# Designing a minibinder against Xanthocytophaga LptC

The target is LptC from Xanthocytophaga, the periplasmic protein of the ABC transporter that exports lipopolysaccharide. The site centres on a β-strand near its C-terminus. The binder, a 69-residue miniprotein, pairs its strand 1 with that strand and lays its helix 2 alongside.

Target sequence: MKNTLTKSKILTLGLVFCVLMTSCEEEAPAQQTGKYKGPKREEDNMELIMTDSARLSVRLQAPKLLVMQNEDQHFTKGIFIEFYNKNGVKTTTLRADKGVQYRSTNVHIALGNVIVTNLEKNQTLKTERLNWNPDTKKLYTDKFVTIITPEERIEGTGLEAKQDFSSYTMRKISGVFSVDQ

Starting binder: NSNKTSKIRIYVDEDGNIIVEMGGEIIRFPPDSSVREIVRALEKRNPSYSVKSLYRVIKEFFRLLERQQ

Here is the predicted structure of the unmutated complex.
Amino acid sequence: MKNTLTKSKILTLGLVFCVLMTSCEEEAPAQQTGKYKGPKREEDNMELIMTDSARLSVRLQAPKLLVMQNEDQHFTKGIFIEFYNKNGVKTTTLRADKGVQYRSTNVHIALGNVIVTNLEKNQTLKTERLNWNPDTKKLYTDKFVTIITPEERIEGTGLEAKQDFSSYTMRKISGVFSVDQ
Amino acid sequence: NSNKTSKIRIYVDEDGNIIVEMGGEIIRFPPDSSVREIVRALEKRNPSYSVKSLYRVIKEFFRLLERQQ
């Protein structure tokens, strides 16, 4: 078994796993022990900054992050996200009781008492689950959604929106609107 | 003309009709109704409402539907 261009330099001469030469394991990902399914990493008070064209686009804060063996990320003690427009102005905030990011799709899911505040339009959106895809810059859900402004209360099932809330649509819409006389 | 406002409720029923609840009345519009058709009908039914305000509200409701996206 002599593929010399791999880690064959490990010189396994038998079972090198035992050698303290695997002493490189500190920089390597944690070794898998088979059936262990707990997190491989935990972080407290994490912050993630995302940029678009070298401009701040998203800031995510969470009290607790668990990184799972498959690299899925669980935000078990809440999430708070700030969205910025192309002029560097914060336009939208999101909070939820929990969050999950799936590695395979990069989709984030906000779960529980989801509140999105559009600071520019003085709008508050409430739902129980909201999906965010940073690659497409879209927010969406198939759940019941309430949107409240000083003048309107709109309810619906299902929403698709741009992450800056410049546009959105809903299914099964019912709304109460103010009309001048 | 006063600076009063009123609340109206707008939704789509199971058959796709656009339902407007205005002044205690329920008014049904076919699924293919336009914004202009609805606003004209509402104005005729209740002339005290601002046409500009009715147009704004009905257009906004249609924007939230997929018809004007």

All structures and binding outcomes here are computed predictions, not measurements. Each round mutates the incumbent, the best design so far, and is compared with it. Residues cited with numbers above 150 belong to the target, and all others to the binder.

## Strand 1 and the paired target strand

Round 1 combines R9H and S53I. On strand 1, R9 hydrogen-bonds to S174 and lies against V176. On helix 2, S53 touches V179 and D180 and hydrogen-bonds to the D180 backbone. If both mutations are applied, binding is predicted to drop sharply. The complex cannot be placed reliably, so the new contacts are unknown. Isoleucine lacks serine's hydroxyl and histidine lacks arginine's reach, but either change could be responsible.

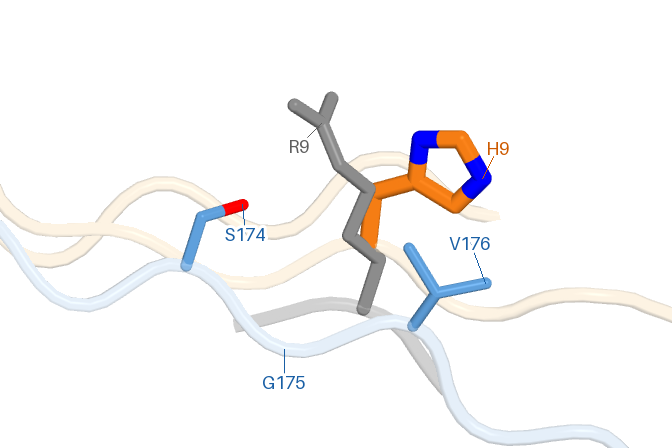
R9H beside target S174, G175 and V176, with the old side chain gray, the new one orange and target residues blue. These views use one predicted model apiece and draw its polar contacts as dashes; the text goes by what most predictions agree on, which may be fewer bonds.

Round 2 makes S6D, at a residue whose backbone hydrogen-bonds to that of V179. Following this mutation, the complex shows essentially unchanged predicted binding, and the incumbent stays. D6 keeps the backbone bond, which needs no particular side chain. Nearby, S48 loses its hydrogen bond to Q181 at no evident cost.

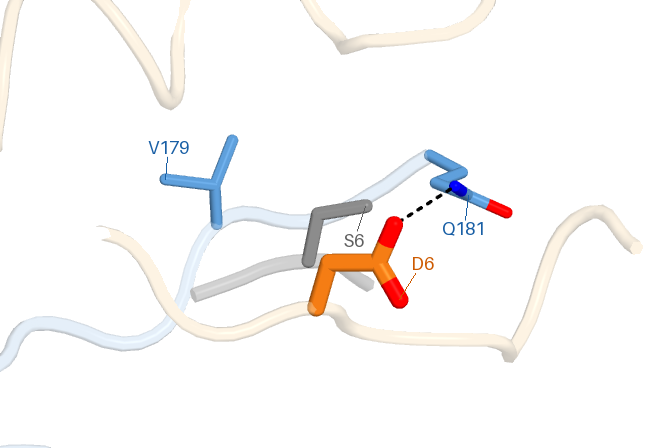
S6D with target V179 and Q181.

Round 3 pairs R9V with I10V. R9 contacts S174 and V176, while I10 pairs with the G175 backbone and rests on F177. The variant is predicted to lower affinity and is dropped. V10 keeps both kinds of contact, but V9 only grazes the target strand. The lost S174 bond and V176 packing are a plausible cause, though the smaller residue at 10 may contribute.

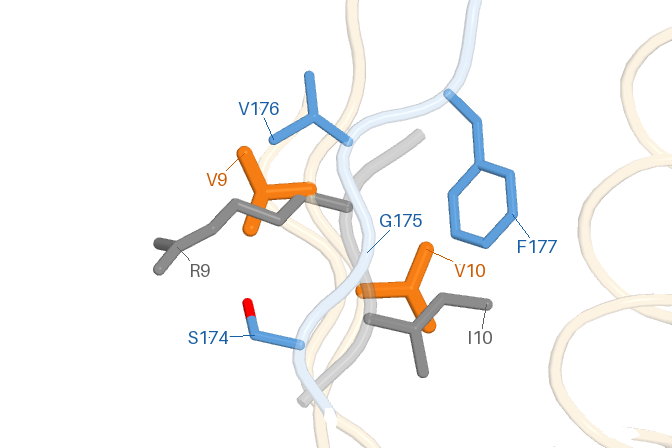
R9V and I10V along target S174, G175, V176 and F177.

Round 4 tries I8M. I8 pairs with the F177 backbone and packs against V179. The predicted outcome, relative to the incumbent, is a wash, so I8 stays. Methionine makes the same contacts, suggesting that another hydrophobic side chain of similar size can serve, even though S48 loses its bond to Q181 and S53 its packing on V179.

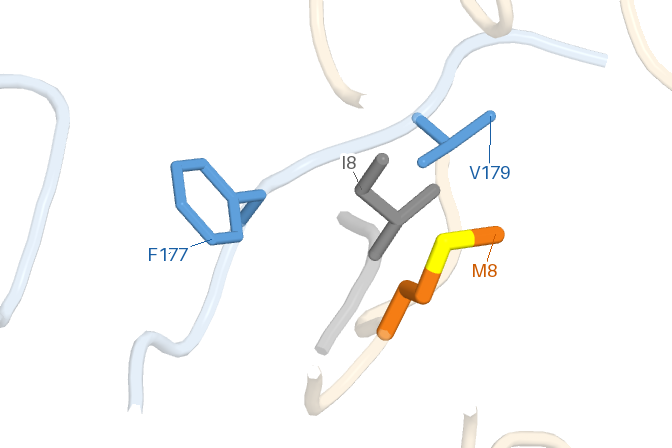
I8M with target F177 and V179.

## Helix 2, the tail and position 6

Round 5 makes F61Y on helix 2, where the phenylalanine lies against F177. The binder bearing it is predicted to engage the target more tightly and becomes the incumbent. Y61 keeps the F177 contact, packs against I173 and hydrogen-bonds to the I173 backbone. The added hydroxyl probably anchors the helix to this target loop without giving up aromatic packing.

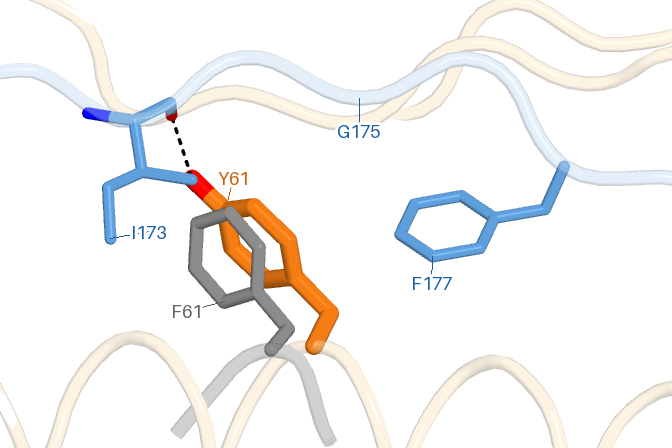
F61Y with target I173, G175 and F177.

Round 6 combines R56N and E60Q on the same helix. In the incumbent, R56 only brushes S178, and E60 sits near the like-charged E152. If both are applied, binding is expected to go down, and neither is kept. Q60 hydrogen-bonds to E152 and packs on F177, while N56 has no stable contact. R9 gains a salt bridge to E155 but also approaches the positive R153. Since the new contacts at 60 look favorable, shortening residue 56 may be the cost, but the pair does not settle this.

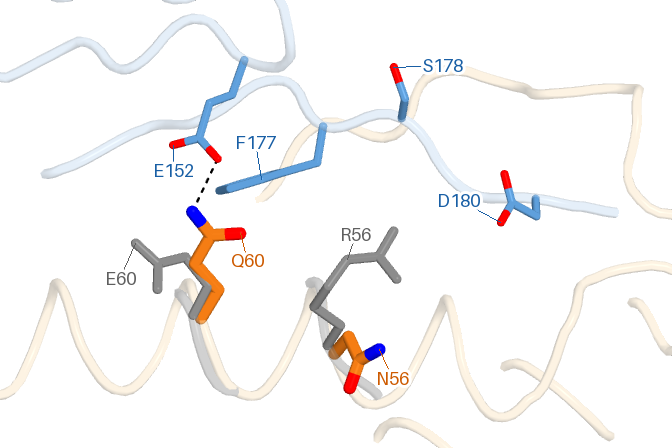
R56N and E60Q with target E152, F177, S178 and D180.

Round 7 tests R9L with Q68E. R9 contacts S174 and V176. Q68, in the tail after helix 2, lies against R171 and I173 and hydrogen-bonds to the K172 backbone. Following these mutations, predicted binding is impaired and the incumbent stands. L9 hardly reaches the target strand, and E68 merely skims T169. Both positions give up a hydrogen bond and packing, so either could account for the decline.

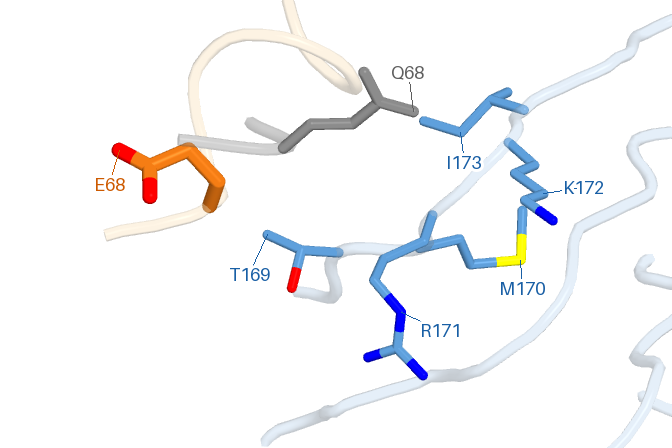
Q68E with the target stretch from T169 to I173.

Round 8 brings in S6A and L65I. S6 pairs with the V179 backbone and, in this incumbent, hydrogen-bonds to Q181. L65, on helix 2, makes only glancing contact with I173. The variant is predicted to enhance affinity, and both mutations carry forward. A6 keeps the backbone pairing and packs against Q181, and I65 settles onto I173, although S48 loses its Q181 bond. Closer nonpolar packing may explain the gain, but it cannot be assigned to either mutation alone.

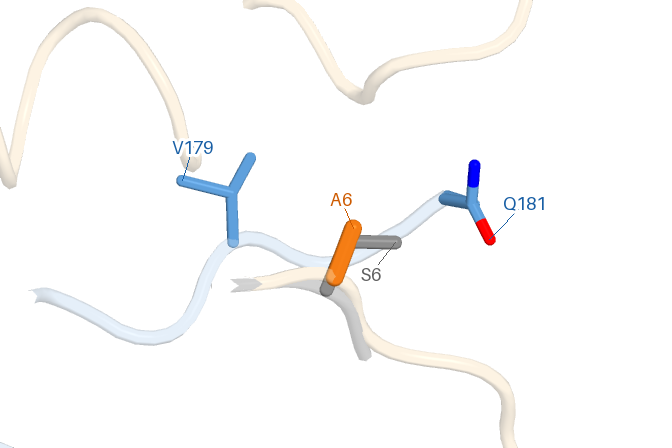
S6A with target V179 and Q181.

## The F177 patch and the start of strand 1

Round 9 combines I10M and E60A. I10 pairs with G175 and rests on F177, and E60 still faces E152. The predicted outcome against the incumbent is a heavy loss, and both are discarded. M10 keeps the isoleucine's contacts, A60 scarcely reaches E152 or F177, and R9 loses its bond to S174. A flexible methionine may support the strand less well than a β-branched residue, or alanine may leave a gap. Removing the charge clash is not enough to carry this pair.

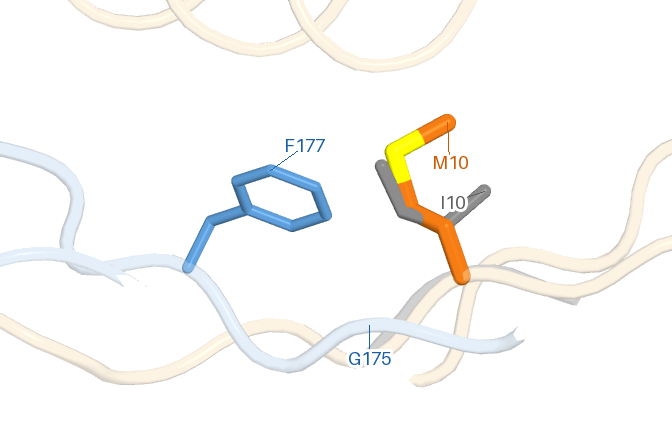
I10M with target G175 and F177.

Round 10 makes A6T, where alanine pairs with V179 and touches Q181. The binder bearing it is predicted to engage the target less tightly, so A6 stays. Threonine keeps both contacts, and packing appears between T5 and D180 and between E66 and T169. The contacts do not explain this result.

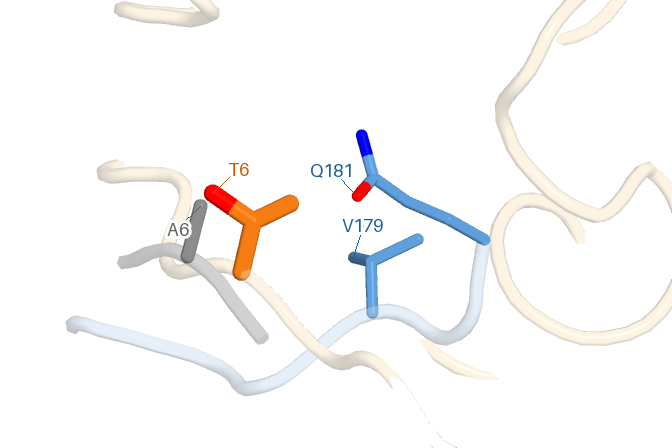
A6T with target V179 and Q181.

## The C-terminal end and the I173 loop

Round 11 pairs R56K with Q68N. In the current incumbent, R56 hydrogen-bonds to the S178 backbone, while Q68 bonds to the M170 backbone and packs against M170 and I173. If both are applied, binding is predicted to fall, and they are not adopted. K56 forms a salt bridge with E151 instead, and N68 has no lasting contact. The salt bridge apparently does not make up for what the two longer side chains provided.

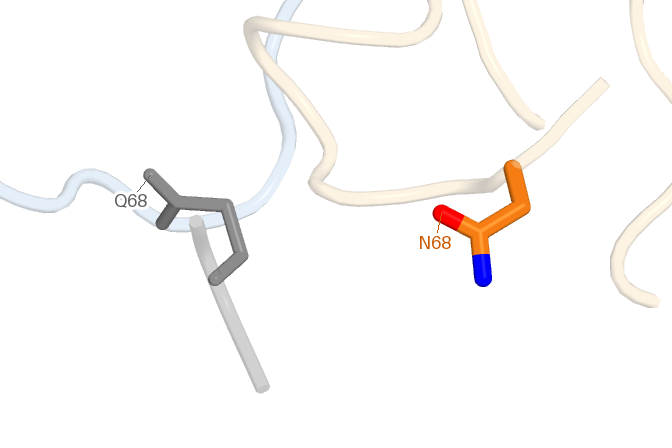
Q68N, with the old binder overlaid on the new pose and no target residue near enough to draw.

Round 12 makes Q68M alone, replacing the glutamine that contacts M170 and I173. Following this mutation, the complex shows severely impaired predicted binding, and Q68 stays. Methionine packs against Y168 and I173 but loses the backbone hydrogen bond, and R9 gains a salt bridge to E155. Together with the glutamate and asparagine variants, this suggests that the position needs both glutamine's length and its amide.

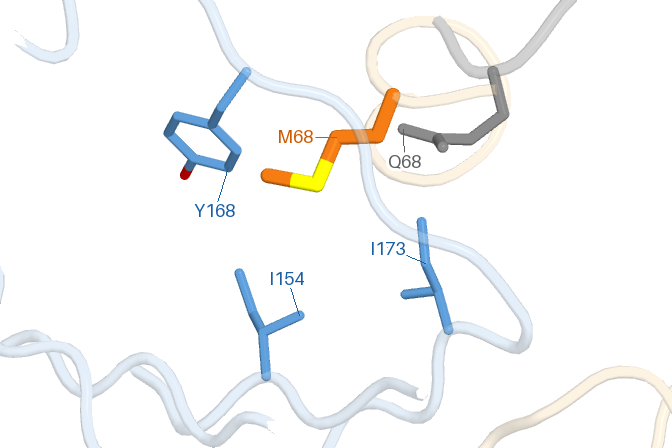
Q68M with target I154, Y168 and I173, the old binder overlaid on the new pose.

Round 13 combines Y61A and L64F. Y61 bonds to the I173 backbone and packs on I173 and F177, and L64, a helical turn further on, touches I154 and I173. The variant is predicted to lower affinity greatly and is set aside. A61 retains only F177, while F64 leaves I154 and spreads over I173, S174, G175 and F177. Strand 1 is disturbed too: K7 and R9 lose their bonds to S178 and S174, and K7 nears the like-charged R153. The new ring seems unable to replace the tyrosine anchor and may itself shift the pose.

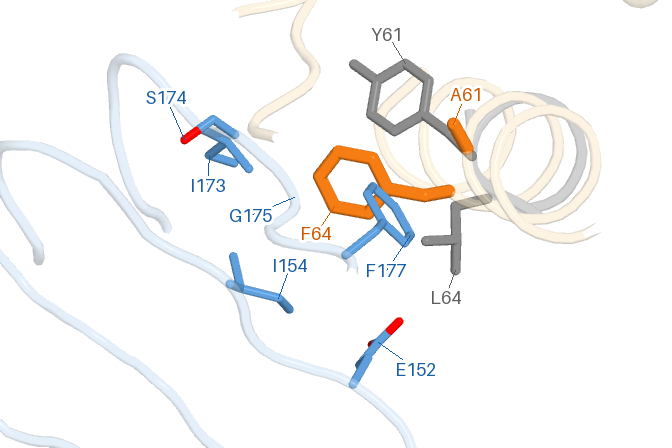
Y61A and L64F with target E152, I154, I173, S174, G175 and F177, the old binder overlaid on the new pose.

## Around E152, F177 and V176

Round 14 makes V12Q and E60R. V12, on strand 1, is only just in reach of I173, and E60 remains near the negative E152. The predicted outcome over the incumbent is a gain, and both mutations carry forward. Q12 stays peripheral, whereas R60 forms a salt bridge with E152 and packs against E152 and F177. K7 loses its bond to S178. Turning repulsion into attraction is the likeliest explanation, though neither mutation is tested alone.

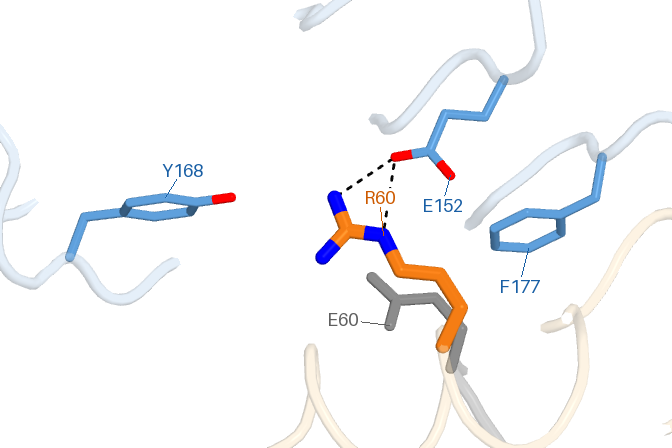
E60R with target E152, Y168 and F177.

Round 15 tries Y61M, at the tyrosine that bonds to the I173 backbone and packs on I173 and F177. The binder bearing it is expected to hold the target less tightly, so Y61 stays. Methionine keeps the packing but not the hydrogen bond, and L64 loses contact with F177, while new contacts from K7, R67 and Q68 fail to compensate. Tyrosine now outperforms both phenylalanine and methionine in the predictions, which points to its hydroxyl.

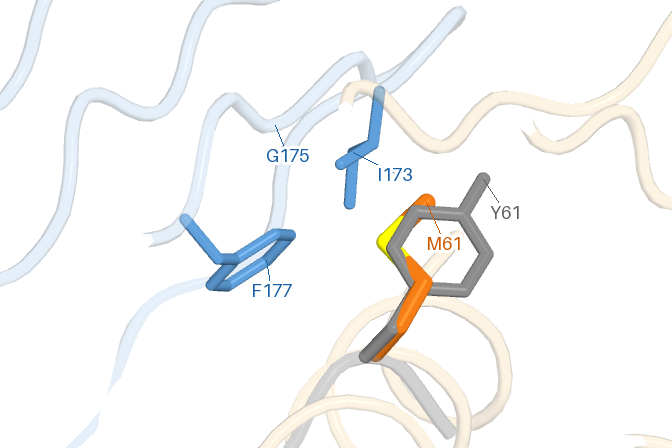
Y61M with target I173, G175 and F177.

Round 16 combines I10E and R60F. I10 pairs with G175 and rests on F177, and R60 bridges to E152 while also touching F177. If both are applied, binding is predicted to fall steeply, and neither is kept. E10 keeps the backbone pairing and F177 contact, and F60 packs against E152, I154 and F177 with no salt bridge. The R9 bond to S174 and the L64 contact with F177 disappear. Placing a carboxylate against an aromatic ring and removing the charge partner of E152 could both be costly.

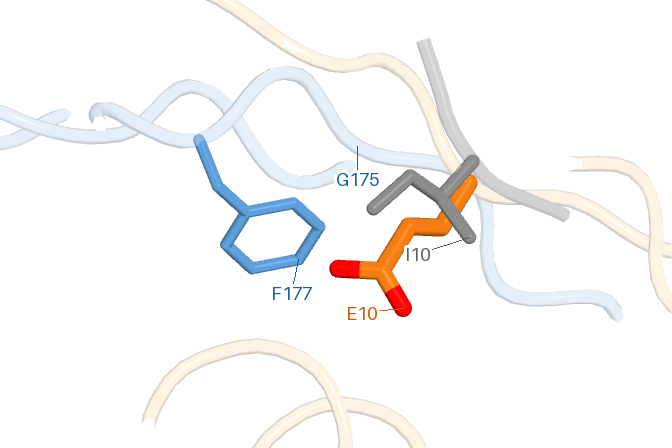
I10E with target G175 and F177.

Round 17 makes K7R, where lysine lies against V176. Following this mutation, predicted binding is about the same, and K7 stays. Arginine packs in the same way, so either long, basic side chain appears to suit the position.

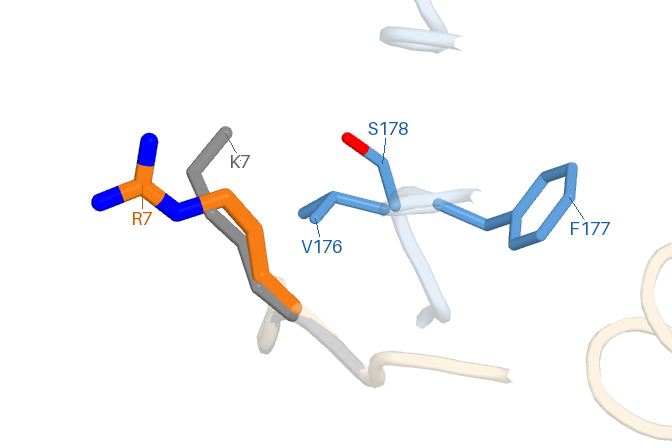
K7R with target V176, F177 and S178.

## The overall design

The best design is the one from round 14, carrying S6A, V12Q, E60R, F61Y and L65I. It is predicted to bind far better than the starting binder, and its interface is modelled with confidence.

Final binder: NSNKTAKIRIYQDEDGNIIVEMGGEIIRFPPDSSVREIVRALEKRNPSYSVKSLYRVIKRYFRLIERQQ

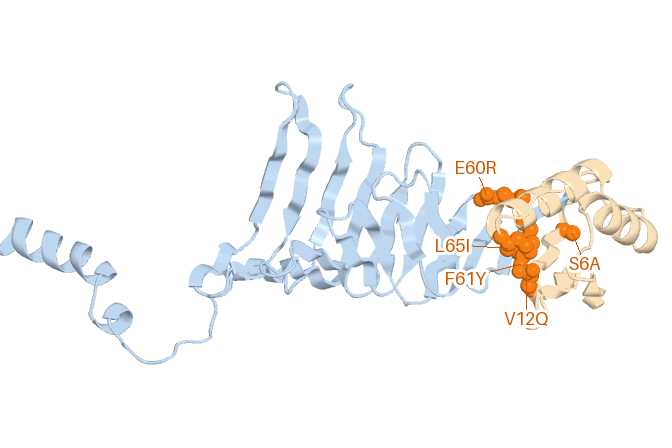
The final complex, with the target pale blue, the binder pale orange and the side chains that differ from the start as orange spheres.

## What the target wants from a binder

The predictions favor a strand whose backbone, at binder positions 4, 6, 8 and 10, pairs with target Q181, V179, F177 and G175. Alanine does better than threonine at 6, position 8 accepts isoleucine or methionine, and 7 accepts lysine or arginine. R9 and I10 are best kept: every variant replacing them fares worse, though always with another mutation present.

On helix 2, the predictions favor hydrophobic cover for target V179, F177, I173 and I154, supplied by L54, V57, Y61 and L64, with polar groups placed to meet specific partners. The best supported is tyrosine at 61, bonding to the I173 backbone. Arginine at 60 complements E152, and S53 and R56 bond to the backbones of D180 and S178. Glutamine is preferred at 68, although its modelled contacts vary and are not a steady part of the final interface.

The predictions argue against an acid facing E152 or lying on F177, and against trading a hydrogen bond to the target's backbone for hydrophobic contact alone.